The starting design was an antibody Fv directed at an RCK C-terminal domain-containing protein from an Actinomycetes bacterium, and it sat mainly on the target's loops.

Target sequence: MAVTLLSPTAGGILEDLIDPSKGLEVVERPVRDDEIGTAPTALTEHGNLVLSIKRDGLNHRFDSLDITLLERGDTLVVIRHRPEGTS

Starting Fv: VH: EVQLVESGGGLVQPGGSLRLSCAASGFTISSGYQHWVRQAPGKGLEWVSAIGKSDRSIYYADSVKGRFTISRDNSKNTLYLQMNSLRAEDTAVYYCARNIKSEHVPRHALDVWGQGTLVTVSS VL: DIQMTQSPSSLSASVGDRVTITCQASQDVLLLLNWYQQKPGKAPKLLIYDASKLQTGVPSRFSGSGSGTDFTFTISSLQPEDIATYYCQQAARLPWTFGQGTKVEIK

A model of the two together, with the target as the first chain:
């Protein structure tokens, strides 16, 4: 499921993403083996909201027509729930 | 006009080998994902294999891993499926189909199919 | 693997009837669900992609709806040329998987 940023509500969601006390984080990480062959939007079933994919040195937004399926060697930028710990 | 034309099907004994070809016209075969899908007589459709832009973009159904090899020759604009160690359950019509990305063509669907080529594995 | 279950396996209807076919996925596939038509002896033809979007050149009597795990395909007014087998297919994750098919006949 894609996140849509449209309004004052969208501004609040953006602030939550930046605020470390809100339990969300943005992480850049390599694609996992069990994610290969999956459409980027379908990763929401794994607790990851994909914002972008880096492939061959180029960044592609999650809605890019250039990315059909996740491939070996991709780097993902995802929103996920921050692991419990510091605030 | 976009077309895919399969060839190379035939009768082969179990344990034998066969190479299928899929000649593409009206588009560049390396521009997206190309697929093989098969249909046993009187049965439904089964996805077999896909190849994207690079060697890291090659995928197989578990039922054919280790026996089938997908490849393509960009200079001939042709997709191939090398089938080894054939079994009776591999008997099917084999279709090639394209999955190409663009603003006006669905990137998560098989929008153009060939007419298929029949592979029969029988003693 | 994601399993796709279609219902019914076959149906018979009159010209002009509304026909409805359902498809259920074993896991959430969001909107990544396609519908294909296959006439006897022919290759499948894409009709609907992304659950509800009509492929270019496909008559408007064909439609699709749904999201997640439950999807519906509808022919609003069945025509003689619509005799075929219809397949749903998920595109969320490889291996891409198809429903078992629904054969539509004219009575």
């Amino acid at each position: 499921m894609a996140v849509t940023l449209l309004s004052p509500t969208a501004g609040g969601i953006l602030e939550d993403l930046i605020d470390p006390s809100k339990g969300l984080e943005v992480v850049e990480r390599p694609v996992r083996d069990d994610e290969i062959g999956t459409a980027p939007t379908a990763l929401t079933e794994h607790g990851n909201l994909v914002l972008s994919i880096k492939r061959d040195g180029l960044n592609h937004r999650f809605d890019s027509l250039d990315i059909t399926l996740l491939e070996r060697g991709d780097t993902l930028v995802v929103i996920r729930h921050r692991p419990e710990g510091t605030s | 006009e976009v077309q895919l034309v399969e060839s190379g099907g035939g009768l082969v004994q179990p344990g034998g080998s066969l190479r299928l070809s899929c000649a593409a016209s009206g588009f560049t075969i390396s521009s997206g994902y190309q697929h093989w899908v098969r249909q046993a007589p009187g049965k439904g459709l089964e996805w077999v294999s896909a190849i994207g832009k690079s060697d890291r973009s090659i995928y197989y159904a578990d039922s054919v891993k280790g026996r089938f090899t997908i490849s393509r020759d960009n200079s001939k604009n042709t997709l191939y499926l090398q089938m080894n160690s054939l079994r009776a359950e591999d008997t099917a019509v084999y279709y090639c189909a394209r999955n190409i990305k663009s603003e006006h063509v669905p990137r998560h669907a098989l929008d153009v199919w060939g007419q298929g080529t029949l592979v029969t594995v029988s003693s | 693997d994601i399993q796709m279950t279609q219902s019914p396996s076959s149906l018979s209807a009159s010209v002009g009837d509304r026909v409805t076919i359902t498809c259920q996925a074993s896991q959430d596939v969001l909107l990544l669900l396609n519908w294909y038509q296959q006439k006897p002896g022919k290759a499948p033809k894409l009709l609907i992609y992304d659950a509800s979007k009509l492929q270019t050149g496909v008559p408007s009597r064909f439609s699709g709806s749904g999201s997640g795990t439950d999807f519906t395909f509808t022919i609003s007014s069945l025509q003689p040329e619509d005799i075929a087998t219809y397949y749903c297919q998920q595109a969320a994750r490889l291996p891409w998987t198809f429903g078992q098919g629904t054969k539509v006949e004219i009575k």

Numbering is sequential along each chain. Antibody residues are labelled heavy or light, and all others belong to the target. Every structure and outcome here was computed, and none was tested experimentally.

Heavy Tyr33 lay against Thr68 and Leu69 and, like heavy Ser57, hydrogen-bonded to Glu71. Heavy Arg56 formed a salt bridge with Asp56, and heavy Tyr59 rested on Ile36. Heavy Lys101, Arg107 and His108 ran along the stretch from Ser64 to Thr68. Light Ala92 and Leu94 made backbone-to-backbone hydrogen bonds with Ala39 and Gly37, respectively, while light Arg93 hydrogen-bonded to Thr38 and light Leu30 leaned on Thr41. Each mutant was built from the incumbent, the best design so far, and compared with it.

The first mutant changed light leucine 32 to phenylalanine and light alanine 92 to leucine. The modelled interface deteriorated. Light Leu32 had grazed Ala39 and Thr41, and light Ala92 had bonded to the Ala39 backbone. The mutant could not be placed with confidence, so crowding near Ala39 by the larger side chains is only a guess.

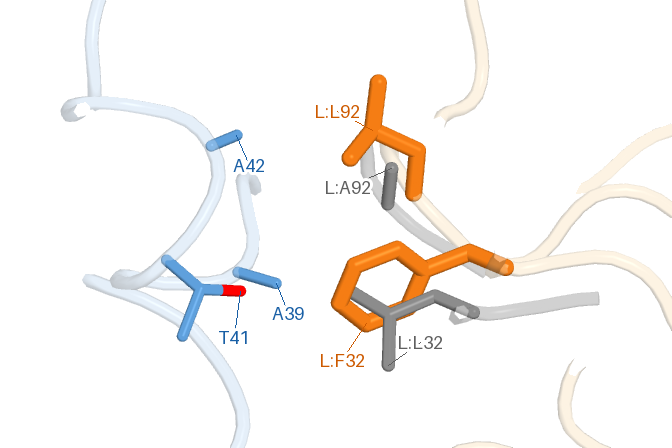
Light leucine 32 to phenylalanine and light alanine 92 to leucine beside Ala39, Thr41 and Ala42, with old side chains gray, new ones orange and the target blue. Each close-up shows one of several predicted models, with close polar atoms joined by dashes; the text counts only contacts that most of the models share.

Heavy asparagine 99 to histidine, with heavy valine 105 to tryptophan, was predicted to be helpful. Heavy His99 settled against Thr68, which the asparagine had only brushed. The valine had made no lasting contact, whereas heavy Trp105 reached Phe62 and Asp63, plausibly because its broad ring could cover more surface. Heavy Tyr59 gained a hydrogen bond to the Leu70 backbone, although heavy Lys101 left Leu65 and Asp66 and heavy Arg107 lost its bond to Ser64. This mutant became the incumbent.

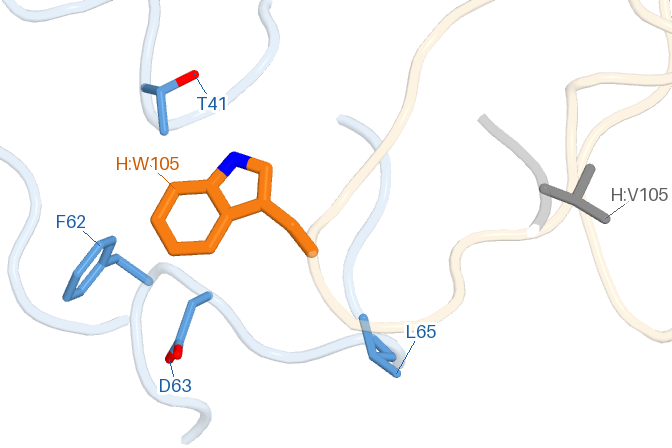
Heavy valine 105 to tryptophan near Thr41, Phe62, Asp63 and Leu65, with the old binder laid onto the new pose.

With heavy histidine 99 to arginine and heavy glutamate 103 to alanine, the Fv was much less likely to bind, by the model. The histidine had rested on Thr68, while the glutamate had just reached Leu65. No reliable pose emerged. A long, charged arginine may fit poorly against Thr68, but either edit could have been responsible.

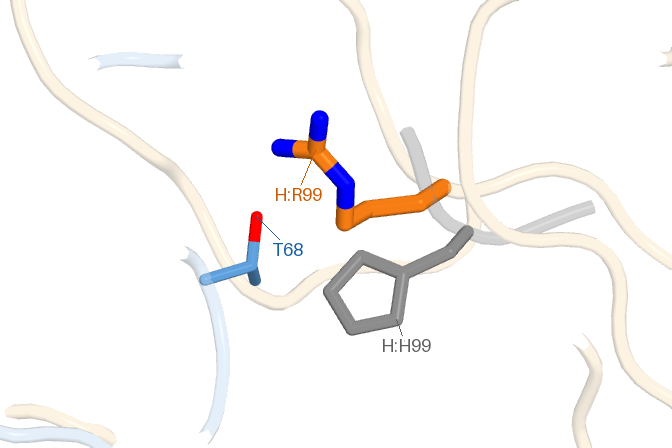
Heavy histidine 99 to arginine beside Thr68.

Changing heavy serine 57 to aspartate and light leucine 30 to isoleucine was predicted to be harmful. The serine's hydrogen bond to Glu71 gave way to a carboxylate close to that glutamate, where repulsion would be expected. Light Ile30 lay against Glu45, whereas the leucine had lain against Ala42, a more natural partner for a hydrocarbon side chain.

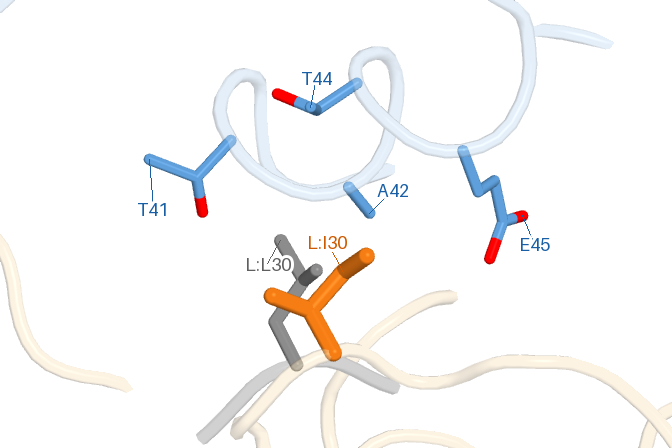
Light leucine 30 to isoleucine among Thr41, Ala42, Thr44 and Glu45.

The next mutant took heavy histidine 104 to tyrosine and light leucine 94 to glutamate, and its modelled interface deteriorated sharply. Heavy His104 had been marginal, skimming Leu65, but light Leu94 had bonded to the Gly37 backbone and nestled against Gly37 and Leu69. The model found no dependable placement. Putting a charge on that nonpolar patch seems the likelier cause.

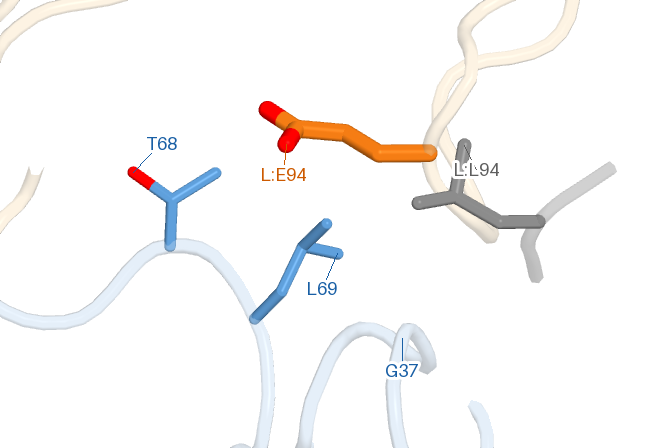
Light leucine 94 to glutamate near Gly37, Thr68 and Leu69.

Heavy lysine 53 to serine and heavy arginine 56 to serine together left the Fv less likely to bind, by the model. The lysine had made glancing contact with Asp66, and the arginine had formed the salt bridge to Asp56. Neither serine kept hold of the target, which suggests that long, positive side chains suited this acidic area.

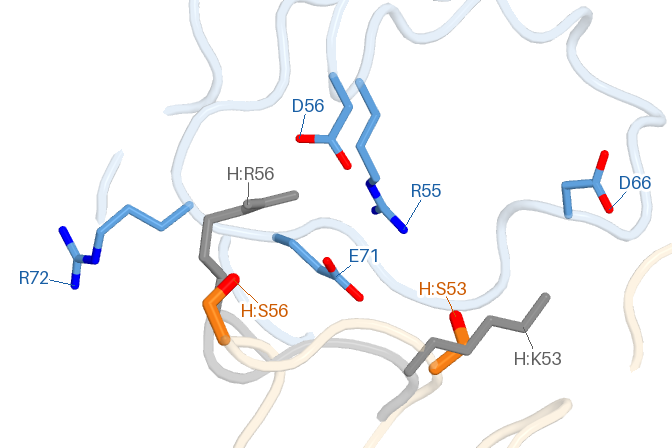
Heavy lysine 53 and heavy arginine 56, each changed to serine, near Arg55, Asp56, Asp66, Glu71 and Arg72.

When heavy serine 57 went to alanine and heavy arginine 107 to threonine, the modelled interface improved. Heavy Ala57 still lay against Glu71, without the serine's hydrogen bond, and neither residue at heavy 107 made a lasting contact. Heavy Ser102 picked up Leu65, while light Asp28 lost Glu45 and light Arg93 lost its bond to Thr38. These contacts do not explain the gain, though the serine's bond was evidently dispensable. Both edits were carried forward.

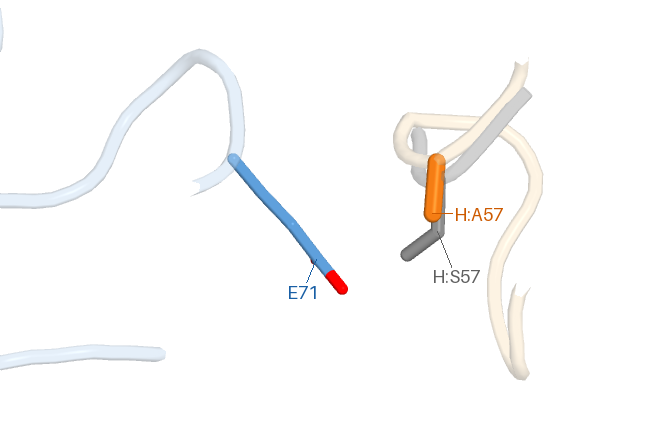
Heavy serine 57 to alanine beside Glu71.

Heavy arginine 56 to lysine, paired with light leucine 94 to phenylalanine, was predicted to be very harmful. The arginine had bridged to Asp56 despite lying near the positive Arg55, but the lysine only grazed Asp56 and Arg72. Light Phe94 kept the leucine's contacts with Gly37 and Leu69. Heavy Lys53 gained a bond to the Asp66 backbone, and light Leu30 came off Ala42. Positive charge alone apparently could not replace arginine's reach and broad guanidinium group, although the phenylalanine may have shared the blame.

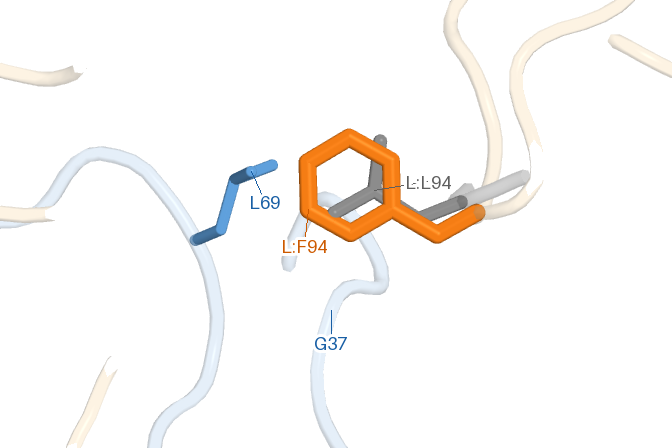
Light leucine 94 to phenylalanine against Gly37 and Leu69.

A mutant with heavy tyrosine 33 to histidine and light leucine 32 to tryptophan was far less likely to bind, by the model. The shorter heavy His33 kept Thr68 but gave up Leu69 and the hydrogen bond to Glu71. Light Trp32 touched Thr41 in addition to the leucine's Ala42. Heavy Arg56 and Tyr59 picked up Glu71 and Leu69, respectively, and heavy Ser102 left Leu65. The added contacts did not make up for whatever the edits cost.

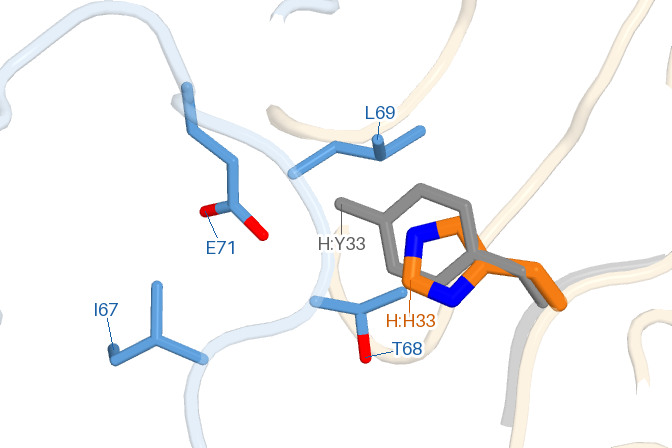
Heavy tyrosine 33 to histidine near Ile67, Thr68, Leu69 and Glu71.

After heavy serine 102 to threonine and light leucine 94 to tyrosine, the modelled interface deteriorated severely. The serine had rested on Leu65 and the leucine on Gly37 and Leu69, and the mutant had no trustworthy pose. A bulky ring with a polar tip may have been a poor match for the leucine's spot, though the threonine was not tested separately.

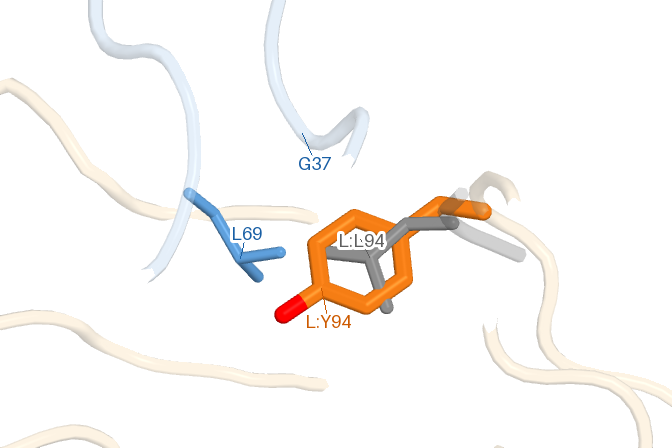
Light leucine 94 to tyrosine beside Gly37 and Leu69.

Heavy tyrosine 33 to aspartate and heavy tyrosine 59 to isoleucine were predicted to do great harm. Heavy Asp33 hydrogen-bonded to Thr68 but lost Leu69 and Glu71. Heavy Ile59 only skimmed Ile36 and Gly37, where the tyrosine had fitted closely, and had no hydroxyl to offer the Leu70 backbone. Light Arg93 also slipped off Thr38. Each ring had combined packing with a hydrogen bond, and losing both may have been costly in this incumbent.

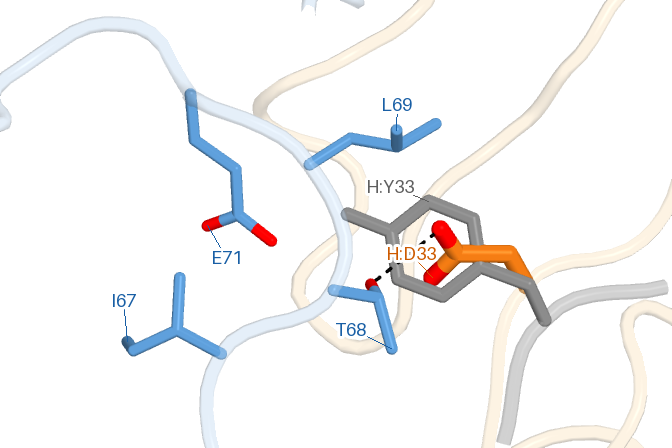
Heavy tyrosine 33 to aspartate near Ile67, Thr68, Leu69 and Glu71.

Another mutant combined heavy histidine 108 to proline with light alanine 92 to glycine. By the model, it was much less likely to bind. The histidine had contacted Ala39 and Thr68, and the alanine had bonded to the Ala39 backbone. No pose could be assigned confidently. Proline restricts a backbone and glycine loosens it, so either could have disturbed the loops that met at Ala39.

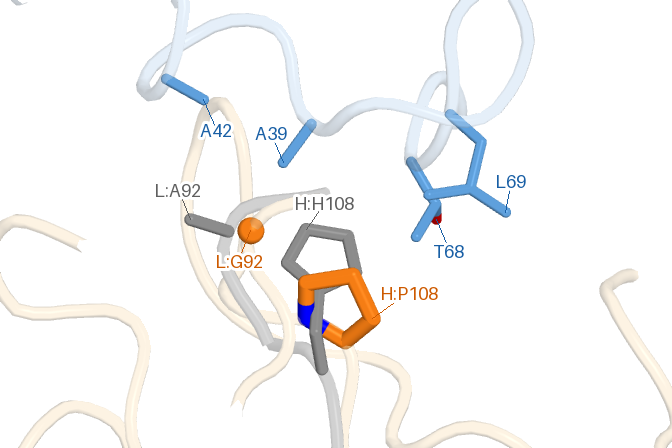
Heavy histidine 108 to proline and light alanine 92 to glycine around Ala39, Ala42, Thr68 and Leu69.

Heavy histidine 104 to phenylalanine, with light glutamine 27 to valine, was predicted to be harmless but no help. Heavy Phe104 brushed Leu65 as the histidine had, light Val27 lost the glutamine's faint contact with Glu45, and heavy His99 added Leu69. Both edited positions were peripheral, which probably explains the tolerance. The incumbent stayed.

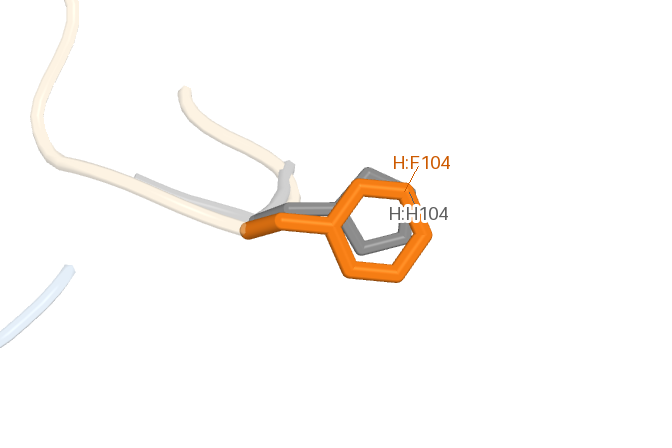
Heavy histidine 104 to phenylalanine, with no target residue close enough to be drawn.

The modelled interface deteriorated with heavy histidine 99 to proline and light valine 29 to isoleucine. Heavy Pro99 lost the histidine's contact with Thr68, and light 29 stayed off the target either way. Heavy Pro106 gained Ser64, and heavy His108 left Ala39 while bonding to Thr68 and touching Leu69. Heavy Tyr33 lost Thr68 and heavy Ser102 lost Leu65. The scattered changes suggest that proline reshaped the third heavy loop.

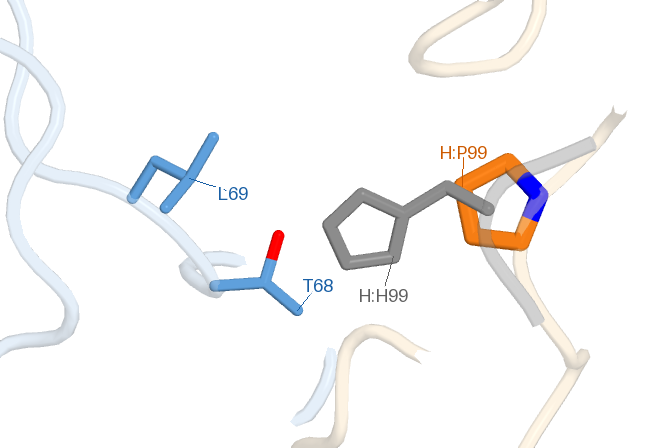
Heavy histidine 99 to proline near Thr68 and Leu69.

Heavy histidine 108 to asparagine and light arginine 93 to lysine made the Fv more likely to bind, by the model. The histidine had simply leaned on Ala39 and Thr68. Heavy Asn108 hydrogen-bonded to both the side chain and backbone of Thr68 and fitted against Leu69, as suits a compact amide that can donate and accept. Light Lys93 stayed on Thr38 and traded the arginine's salt bridge with Glu45 for a bond to the Asp34 backbone. Heavy His99 now hydrogen-bonded to Thr68 and touched Leu69, and heavy Pro106 reached Ser64, while heavy Tyr33 left Thr68 and heavy Ser102 left Leu65. The denser bonding around Thr68 may account for the gain, and this mutant became the incumbent.

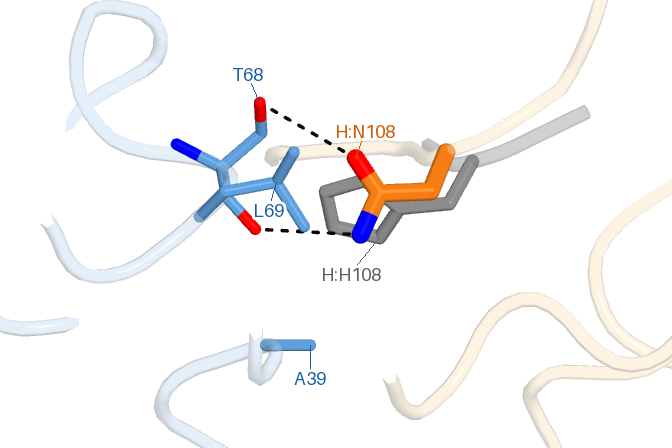
Heavy histidine 108 to asparagine beside Ala39, Thr68 and Leu69.

Light leucine 32 to valine, together with light leucine 94 to phenylalanine, was predicted to be harmful. The leucine at light 32 had grazed Ala39, Thr41 and Ala42, and the valine grazed only Thr41. Light Phe94 again preserved the Gly37 and Leu69 contacts. Heavy Ser102 and Pro106 gained Leu65 and Thr68, respectively, but heavy Tyr59 and His99 lost their hydrogen bonds to Leu70 and Thr68, perhaps because the Fv had shifted.

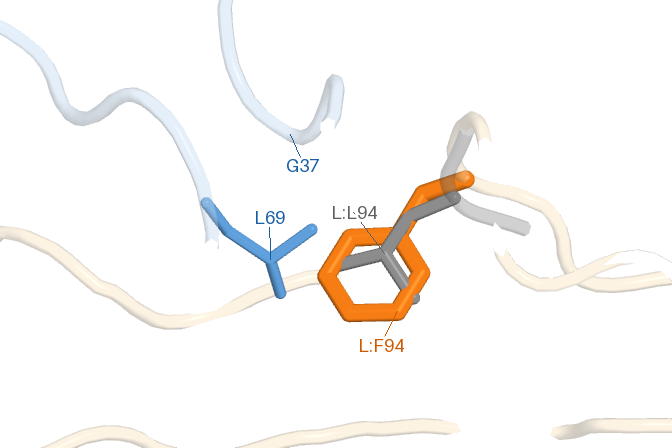
Light leucine 94 to phenylalanine next to Gly37 and Leu69.

With heavy tyrosine 33 to aspartate and heavy tyrosine 59 to asparagine, the modelled interface was about as good as before. Heavy Asp33 retained only faint contact with Thr68 and Leu69 and lost the bond to Glu71. Heavy Asn59 just reached Ile36 and lost the bond to Leu70, and heavy His99 let go of Thr68 and Leu69. However, heavy Ser54 took up a hydrogen bond to Glu71 and light Trp96 covered Leu69, which may have compensated. The earlier loss with heavy Asp33 therefore cannot be pinned on that edit alone. The incumbent was kept.

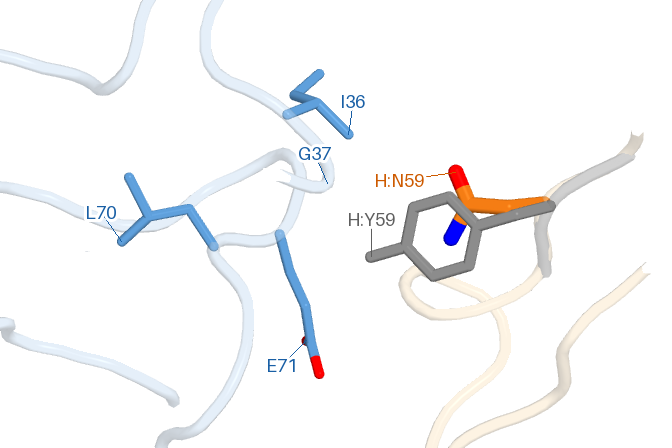
Heavy tyrosine 59 to asparagine near Ile36, Gly37, Leu70 and Glu71.

The best design overall carried heavy Ala57, His99, Trp105, Thr107 and Asn108, and light Lys93. It had a confidently modelled interface and was predicted to be far more likely to bind than the start.

Final Fv: VH: EVQLVESGGGLVQPGGSLRLSCAASGFTISSGYQHWVRQAPGKGLEWVSAIGKSDRAIYYADSVKGRFTISRDNSKNTLYLQMNSLRAEDTAVYYCARHIKSEHWPTNALDVWGQGTLVTVSS VL: DIQMTQSPSSLSASVGDRVTITCQASQDVLLLLNWYQQKPGKAPKLLIYDASKLQTGVPSRFSGSGSGTDFTFTISSLQPEDIATYYCQQAAKLPWTFGQGTKVEIK

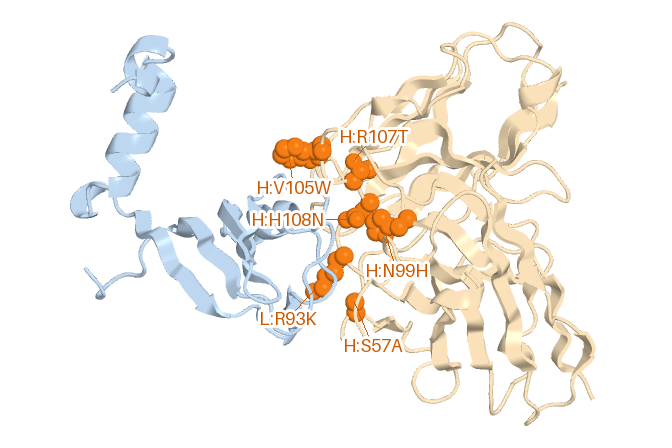
The whole final complex, with the target pale blue, the binder pale orange and side chains that differ from the start as orange spheres.

Edits always came in pairs, so preferences at single positions are inferences. The predictions favor a binder that grips Thr68 and Leu69 with compact hydrogen-bonding side chains, here heavy His99 and Asn108, and covers Phe62 and Asp63 with a large ring such as heavy Trp105. On the acidic side, they favor arginine at heavy 56 to reach Asp56 and Glu71, and a small, uncharged residue at heavy 57. Along Gly37 to Ala39, they favor backbone pairing through light Ala92 and Leu94, with the leucine also against Leu69 and light Lys93 on Thr38, reaching the Asp34 backbone. Tyrosines at heavy 33 and 59 served well around Ile36 and Leu69 to Glu71, but proved replaceable in a mutant where neighbors took over some contacts.

The predictions argue against an acid at heavy 57 beside Glu71, proline at heavy 99 or 108, and arginine at heavy 99. They also discourage charged or aromatic residues at light 94, and replacing heavy Arg56, light Leu32 or light Ala92, since every mutant that did so fared worse.